# Reading a nanobody interface with ribosomal protein uL29

The target is large ribosomal subunit protein uL29 from a Planctomycetota bacterium: MKIDEIDSKTDSELAYDLGQMRKELFDLRFSAVAGSSSNTAQIKVIRRSIARVHTVLHERRSGIHGKAPKQ

The starting binder is a 123-residue nanobody: QVQLQESGGGLVQAGGSLRLSCAASGQTSSLYTMGWFRQAPGKEREFVALILLRLGIAYYADSVQGRFTISRDNAETTVYLQMNSLKPEDTAVYYCAAAGKRAYTSEGEYDYWGQGTQVTVSS

Modelled complex:
Amino acid sequence: MKIDEIDSKTDSELAYDLGQMRKELFDLRFSAVAGSSSNTAQIKVIRRSIARVHTVLHERRSGIHGKAPKQ
Amino acid sequence: QVQLQESGGGLVQAGGSLRLSCAASGQTSSLYTMGWFRQAPGKEREFVALILLRLGIAYYADSVQGRFTISRDNAETTVYLQMNSLKPEDTAVYYCAAAGKRAYTSEGEYDYWGQGTQVTVSS
């Protein structure tokens, strides 16, 4: 998920997306069909996206970088 | 009720590129997964690519990895398949598919289907 997409979403939308990304990550790690190079690359992408969303939500709660809660 | 309309198919030389589009209409807010399948003559329909519309996460069949890119528009109602470095083996009818749930590579997981668009790659 690109930073522009994250910035455009409300706090509630991002919280929902976090839940969905964690579920996706769990499925990729526990898949019996795991082991393709695309799965490994997607695990990295999802982990990065989760970290970015966490950072944005933290900034919004704390008022860092001119951010604020978004509804 | 969701309707899918493919476009962009045609004849292209090996090594060339083609971009397919699939526009969804109707109750599109219920969609979660969209993807592409293809069927070559005499073969079973096979998975090509999918995208999770809300998350923007994409998955590809091994045979197209690195050559094909699935993307979606900002409204999350149209998906695209950019096909690069096309091979004669890519010749097939390409079908757009959609589901209201997280779907993977099995065609039975998809509830809505387009009519298909022919892609022919000449050598």

The site is mostly helical. Target residues D17, E24 and D27 form an acidic stretch, interspersed with Y16, Q20 and K23, while M21, L28, V45 and I46 offer nonpolar surface. Numbering is sequential along each chain and follows no antibody scheme.

The starting nanobody binds mainly through CDR2, including R54, L55 and Y59, with help from Y32 in CDR1 and R102 in CDR3. All structures and effects on binding here come from computation, not experiment. Each variant is built on and compared with the baseline, meaning the best design so far.

## 1. L55K

Modelled in complex with the target, L55K appears to be a much weaker binder. The CDR2 leucine rests against target D17, Q20 and M21, whereas the lysine variant cannot be placed reliably. Even with an aspartate nearby, a charge is probably costly where the side chain has to cover methionine. The starting design remains the baseline.

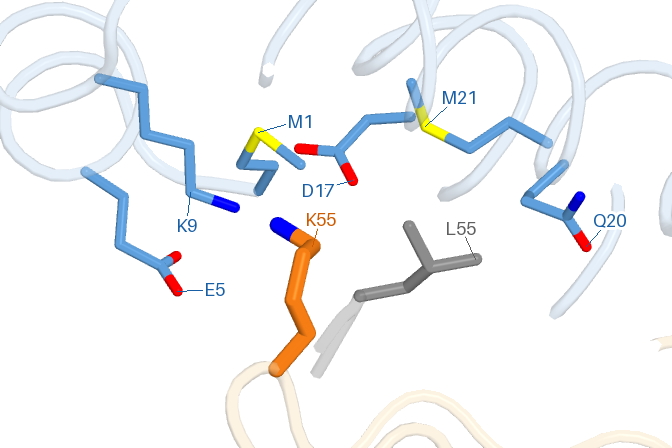
Binder replacement L55K, with the old side chain gray, the new one orange, and target residues including D17, Q20 and M21 blue. Each close-up shows one of several predicted models, with close polar atoms joined by dashes; a bond that most other predictions lack is treated as absent in the text.

## 2. L55F + Y104R

According to the structural model, L55F + Y104R decreases binding. In the baseline, binder L55 covers target M21, and Y104 in CDR3 only grazes target D27. No dependable arrangement emerges for the variant, so contacts cannot tell us which replacement is responsible. The pair is set aside.

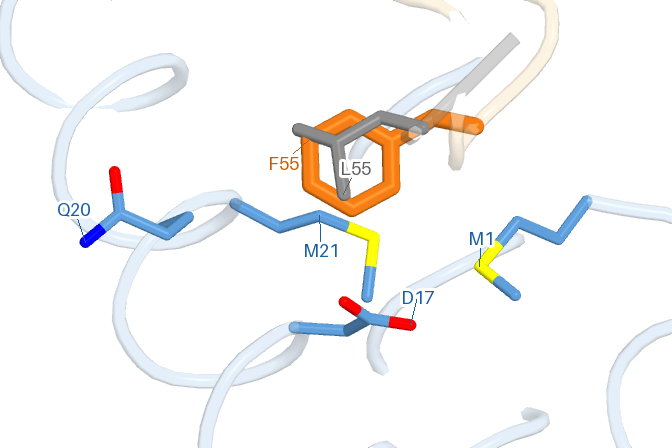
L55F beside target M1, D17, Q20 and M21.

## 3. R54H + Y59K

For R54H + Y59K, the prediction is reduced binding. Binder R54 forms a salt bridge with target D17, while Y59 hydrogen-bonds to target E24 and lies against L28 and Q42. The variant's placement is uncertain. Plausibly, the mostly neutral histidine gives up the ion pair and lysine lacks the ring's broad surface. Neither is kept.

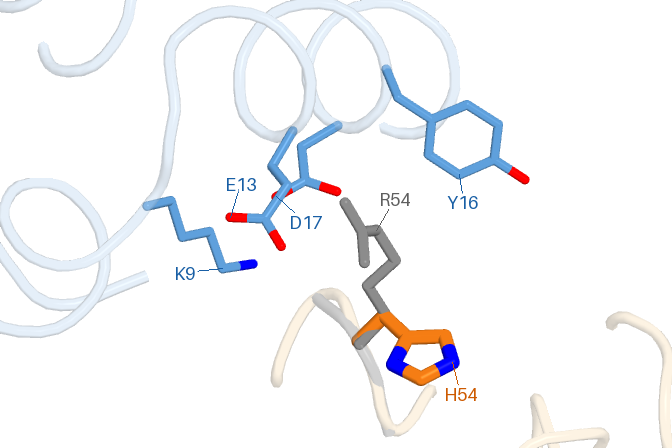
R54H, with the variant superimposed on the earlier pose, near target K9, E13, Y16 and D17.

## 4. L52R + Y104R

Applying L52R + Y104R yields a tighter predicted binder. In CDR2, R52 keeps the leucine's contact with target E24 and adds a salt bridge to it. In CDR3, R104 turns a glancing contact with target D27 into another salt bridge.

Positive charge seems to suit this acidic stretch, although neither replacement is tested alone and Y104R also belongs to the weaker variant 2. Both enter the baseline.

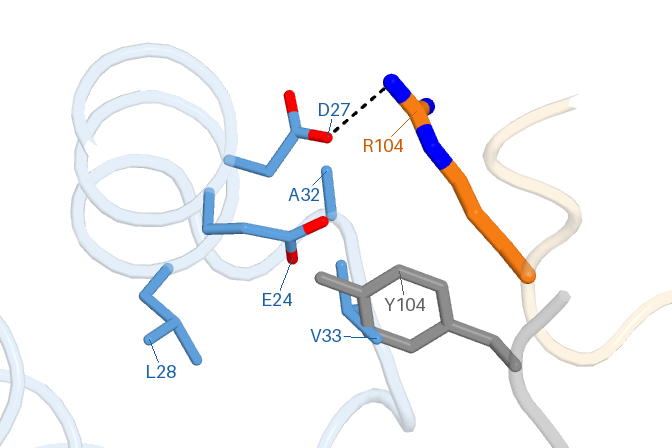
Y104R among target E24, D27, L28, A32 and V33.

## 5. L55F + R104K

The L55F + R104K variant looks like a stronger binder in the model. Binder F55 meets the same target residues as leucine, D17, Q20 and M21, with a larger surface. K104 hardly reaches target D27, but binder R52 now pairs with that aspartate, and binder Y32 moves its hydrogen bond from target Q20 to E24.

Both replacements are carried forward. Compare variant 2: the value of L55F may depend on what accompanies it.

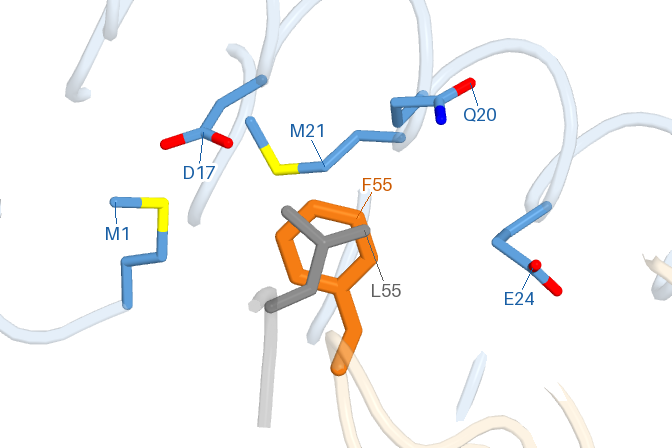
L55F with target M1, D17, Q20, M21 and E24.

## 6. F55W + I57S

The model indicates that F55W + I57S leaves binding essentially unaffected. The tryptophan keeps target M21 and reaches V45, I46 and S49, while the neighbouring CDR2 serine hydrogen-bonds to target E24. Meanwhile, binder Y32 loses target E24, and binder R52 loses its bridge to D27. Gains and losses may cancel, and the baseline stands.

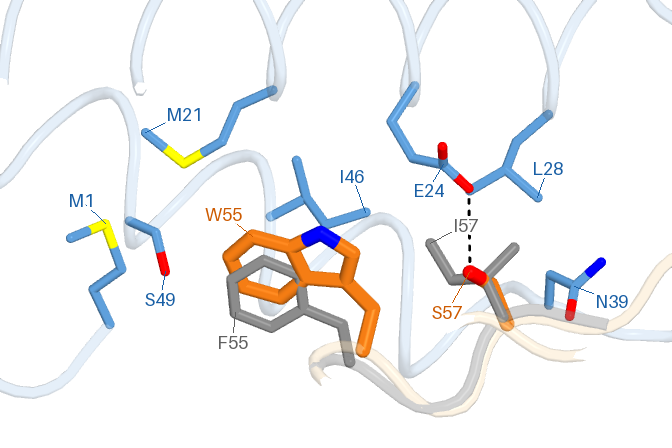
F55W + I57S, with the old binder superimposed on the new pose, near target M21, E24, L28, I46 and S49.

## 7. Y59L + R102W

The prediction for Y59L + R102W is sharply reduced binding. Binder Y59 hydrogen-bonds to the backbone of target L28 and contacts L28, S31 and V33; leucine merely brushes E24. The nanobody shifts, and W102 spreads across target Y16, Q20, M21 and E24, but positions 52 and 102 both lose their salt bridges to target D27. The new packing apparently cannot repay these losses, and the pair is dropped.

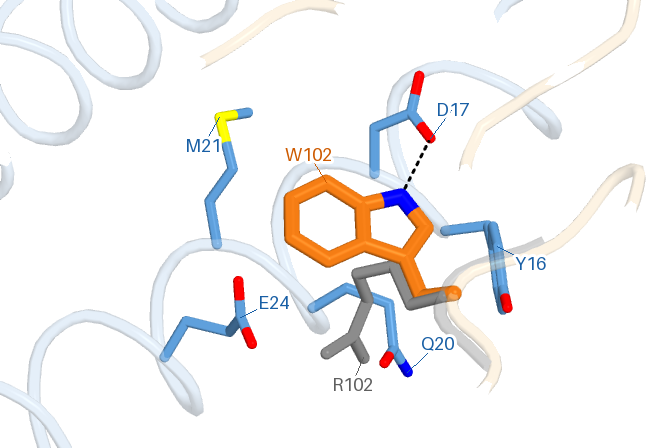
R102W, with the old binder overlaid on the new pose, beside target Y16, D17, Q20, M21 and E24.

## 8. R52Y + A58I

R52Y + A58I yields a far looser binder in the calculation, with no trustworthy bound structure. Binder R52 bridges target E24 and D27, which neutral tyrosine cannot do by charge. Binder A58 bonds to target Q42 through its backbone, so a bulkier side chain offers no obvious advantage. Lost charge pairing is a likely but unisolated cause. The baseline is unchanged.

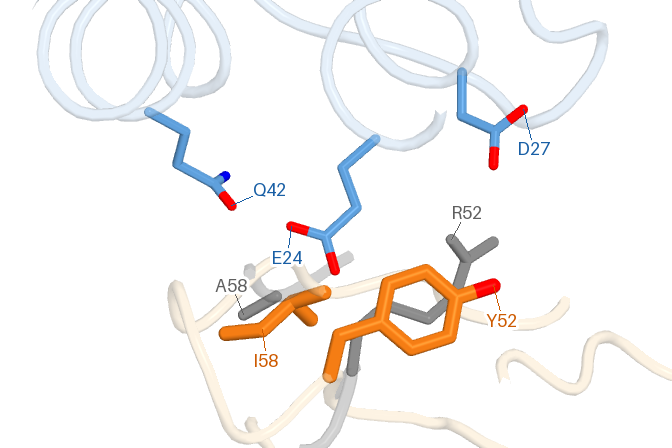
R52Y + A58I with target E24, D27 and Q42.

## 9. F55Q + Y59T

When modelled, F55Q + Y59T appears to bind much more weakly. The replacements remove two CDR2 rings, one over target M21 and the other along target L28, S31 and V33. The variant has no reliable placement, but smaller, polar side chains presumably cover these surfaces poorly. Both aromatic residues stay.

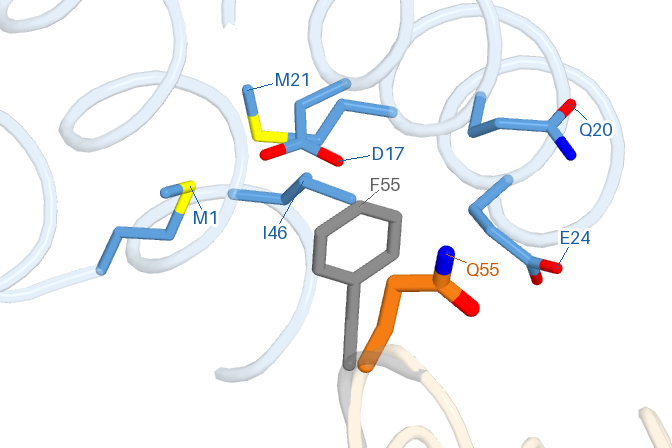
F55Q, with the variant overlaid on the earlier pose, near target D17, Q20, M21, E24 and I46.

## 10. R102T

According to the model, R102T increases binding. The CDR3 arginine pairs with target D27 and lies against K23. Threonine gives up that salt bridge but hydrogen-bonds to both the side chain and backbone of target Q20, while touching K23 and E24.

The nanobody settles into a new position. Binder Y32 now meets target Y16, D17 and Q20, and F55 reaches target V45, I46 and S49, though R52 loses its bridge to target E24. A short polar side chain may allow a better overall fit. R102T joins the baseline.

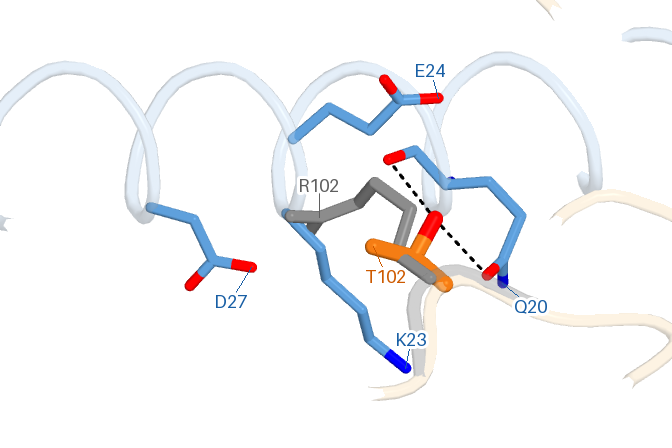
R102T, with the old binder superimposed on the new pose, beside target Q20, K23, E24 and D27.

## 11. S30G + R54M

For S30G + R54M, the prediction is no appreciable change in binding. Position 30 in CDR1 has no lasting target contact with either residue. M54 gives up salt bridges to target E5 and D17 but still lies against M1 and M21. Escaping the like charge of target K9 may compensate, as may binder R52 regaining its bridge to E24. Neither replacement is adopted.

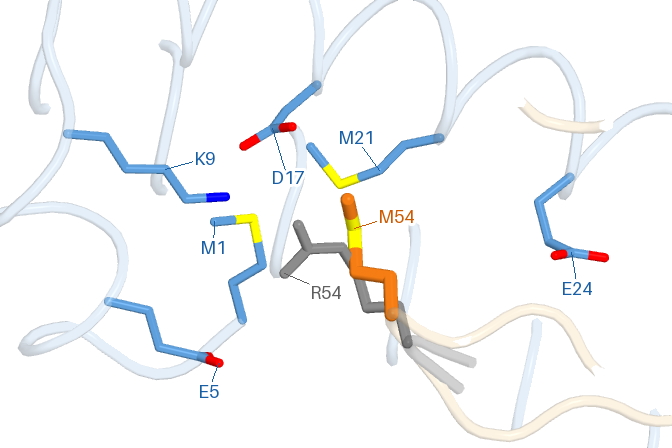
R54M among target M1, E5, K9, D17 and M21.

## 12. Y32F

Y32F yields a binder computed to be about equivalent to the baseline. Removing the hydroxyl costs this CDR1 residue its hydrogen bond to target D17, while the ring still sits against Y16 and Q20. This suggests that the packing matters more than the bond. Y32 is retained.

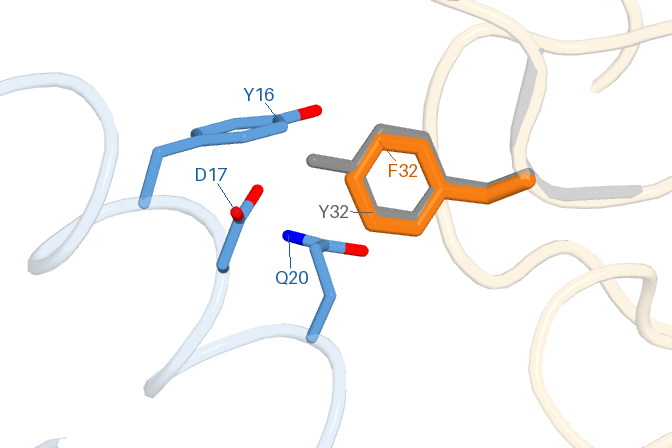
Y32F beside target Y16, D17 and Q20.

## 13. R54K + F55W

In the modelled complex, R54K + F55W appears to be a much weaker binder. K54 keeps the bridge to target E5 but loses D17 and M21, and remains close to the positive K9. W55 holds target M21, V45 and I46 but loses E24 and S49. Binder K104 also loses its bridge to target D27.

Since tryptophan is tolerated in variant 6, the trouble may lie with lysine, the combination or the newer pose. The baseline stands.

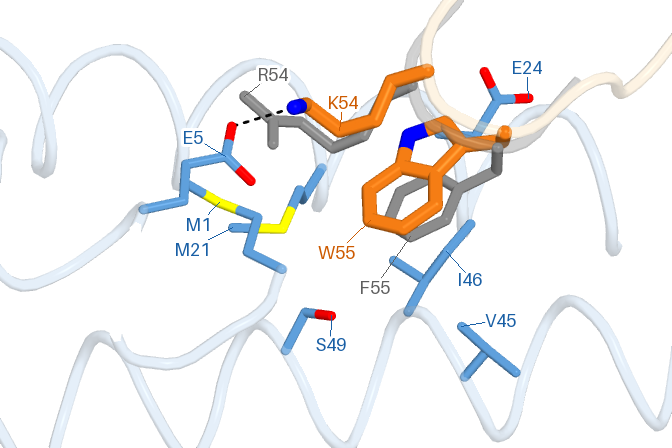
R54K + F55W with target M1, E5, M21, V45 and I46.

## 14. F55K + T102E

The model has F55K + T102E greatly decreasing binding, with no credible docking arrangement. Lysine puts a charge where binder F55 covers target M21, V45 and I46, echoing variant 1. Glutamate replaces the threonine bonded to target Q20 and may be repelled by E24 and D27. Either could do harm, and neither is kept.

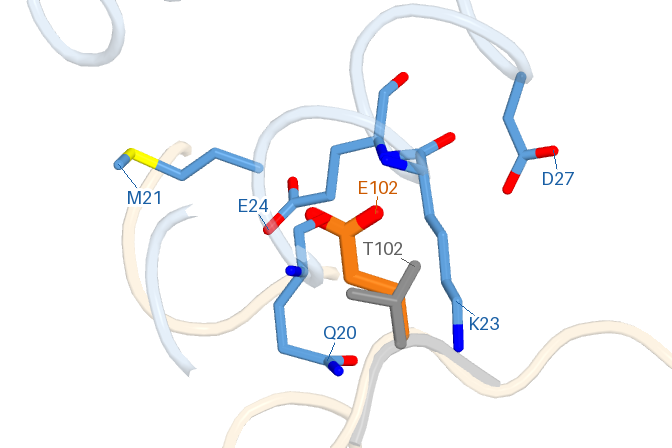
T102E, with the variant superimposed on the earlier pose, near target Q20, K23, E24 and D27.

## 15. S106N

S106N is predicted to do essentially nothing to binding. Neither serine nor asparagine at this CDR3 position makes sustained contact with the target, which probably explains the indifference. The baseline keeps S106.

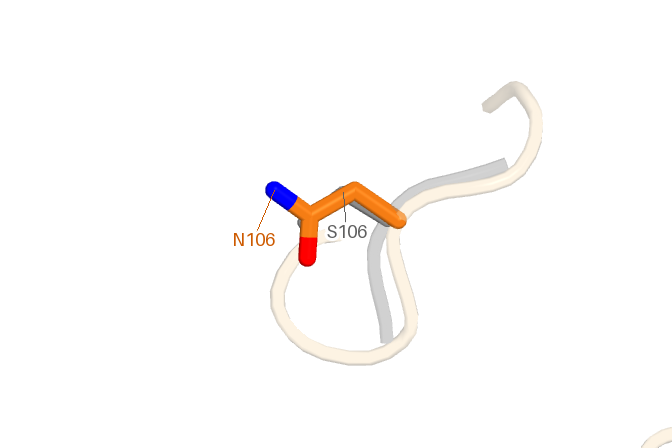
S106N, with no target residue near enough to be drawn.

## 16. R54Q + I57F

Introducing R54Q + I57F yields a far looser predicted binder. Q54 offers a hydrogen bond to target D17 in place of salt bridges to E5 and D17. F57 leaves target L28 and Q42 for M21, E24 and I46, surface that binder F55 occupies in the baseline. The nanobody shifts, and its Y32 loses target Y16, D17 and Q20. The extra ring may be crowding CDR2, though its effect is not isolated. The pair is discarded.

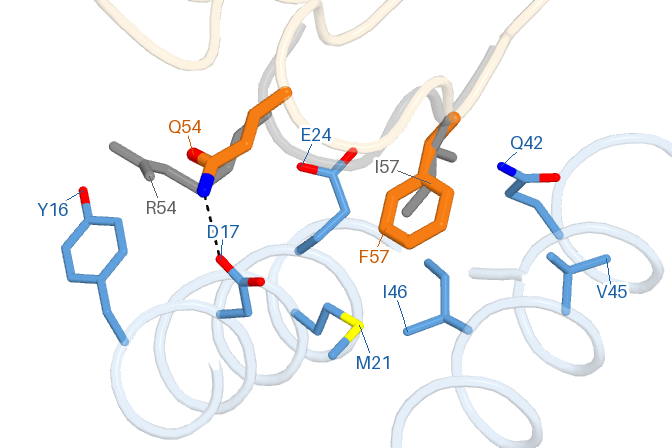
R54Q + I57F, with the old binder overlaid on the new pose, near target D17, M21, E24, Q42 and I46.

## 17. F55L + T102R

Modelled with the target, F55L + T102R looks much weaker as a binder. Both positions revert to their starting residues, and the pose moves. L55 withdraws from target V45, I46 and S49. R102 bridges target E24 and D27, but sits near the positive K23 and forfeits threonine's bonds to Q20. Added salt bridges seem a poor trade for the baseline's fit, so F55 and T102 stay.

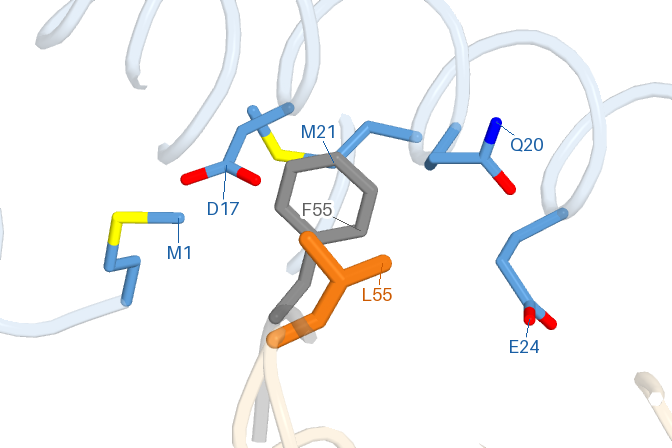
F55L, with the old binder superimposed on the new pose, beside target D17, Q20, M21 and E24.

## 18. R54M

By the model's account, R54M alone leaves binding about the same. As in variant 11, methionine lies against target M1, D17 and M21, and binder R52 regains its bridge to target E24. Position 54 therefore seems not to need a charge, and S30G is unlikely to be masking an effect in that earlier pair. R54 remains.

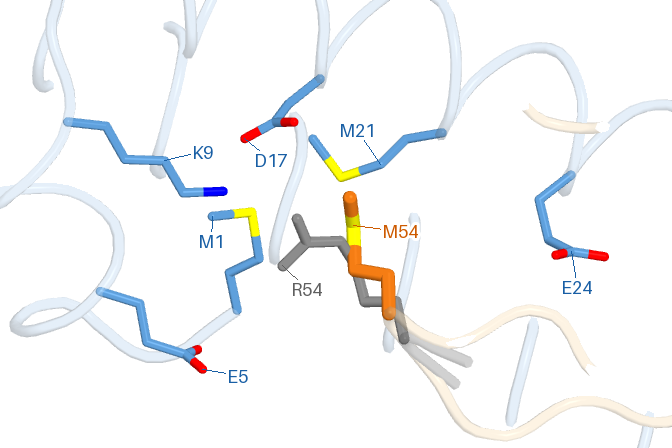
R54M with target M1, E5, K9, D17, M21 and E24.

## 19. Y32E + T102K

For Y32E + T102K, the prediction is greatly reduced binding, and the complex cannot be modelled with confidence. Glutamate removes the binder ring lying on target Y16 and Q20 and brings negative charge toward D17. Lysine probably disrupts threonine's bonds to target Q20 while approaching the positive K23. Neither is carried forward.

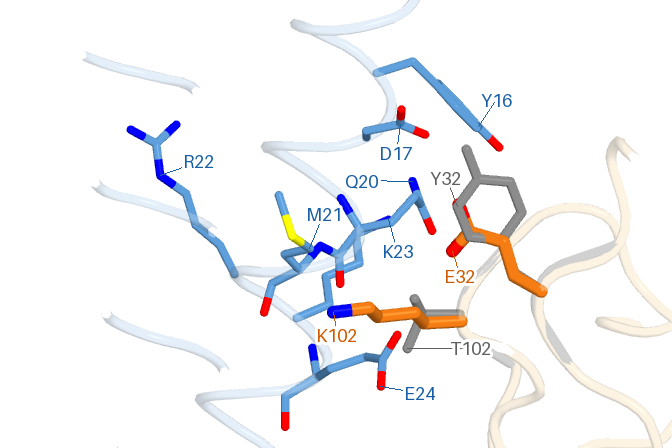
Y32E + T102K, with the variant overlaid on the earlier pose, near target Y16, D17, Q20, K23 and E24.

## What this target wants from a binder

The best design overall is variant 10: QVQLQESGGGLVQAGGSLRLSCAASGQTSSLYTMGWFRQAPGKEREFVALIRLRFGIAYYADSVQGRFTISRDNAETTVYLQMNSLKPEDTAVYYCAAAGKTAKTSEGEYDYWGQGTQVTVSS

It differs from the start by L52R + L55F + R102T + Y104K. Its interface is modelled with confidence, and its predicted binding is far better than that of the starting nanobody.

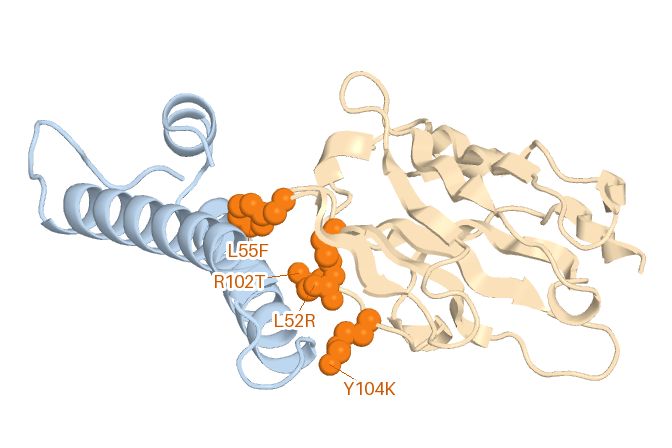
The final complex, with the target pale blue, the binder pale orange, and side chains that differ from the start as orange spheres.

The predictions favor a hydrophobic side chain at binder position 55, with phenylalanine covering target M21, V45 and I46 in the best design. They favor a small hydrogen-bonding residue at 102, facing target Q20; threonine there is the only gain shown by a single replacement. They also favor positive residues at 52 and 104, near target E24 and D27, although that evidence comes from paired changes.

Around this core, the favored binder keeps an aromatic ring at 32 against target Y16 and Q20, with I57 and Y59 beside target L28. Binder position 54 accepts arginine or methionine, both of which reach target M1 and M21, while the replacements tried at 30 and 106 make little difference.

The predictions argue against lysine at 55. Less directly, through pairs, they discourage glutamine at 55, a long or charged residue at 102, an acid at 32, added bulk at 57 and loss of the ring at 59. Above all, they favor charge pairing only where it preserves the fit of the whole interface.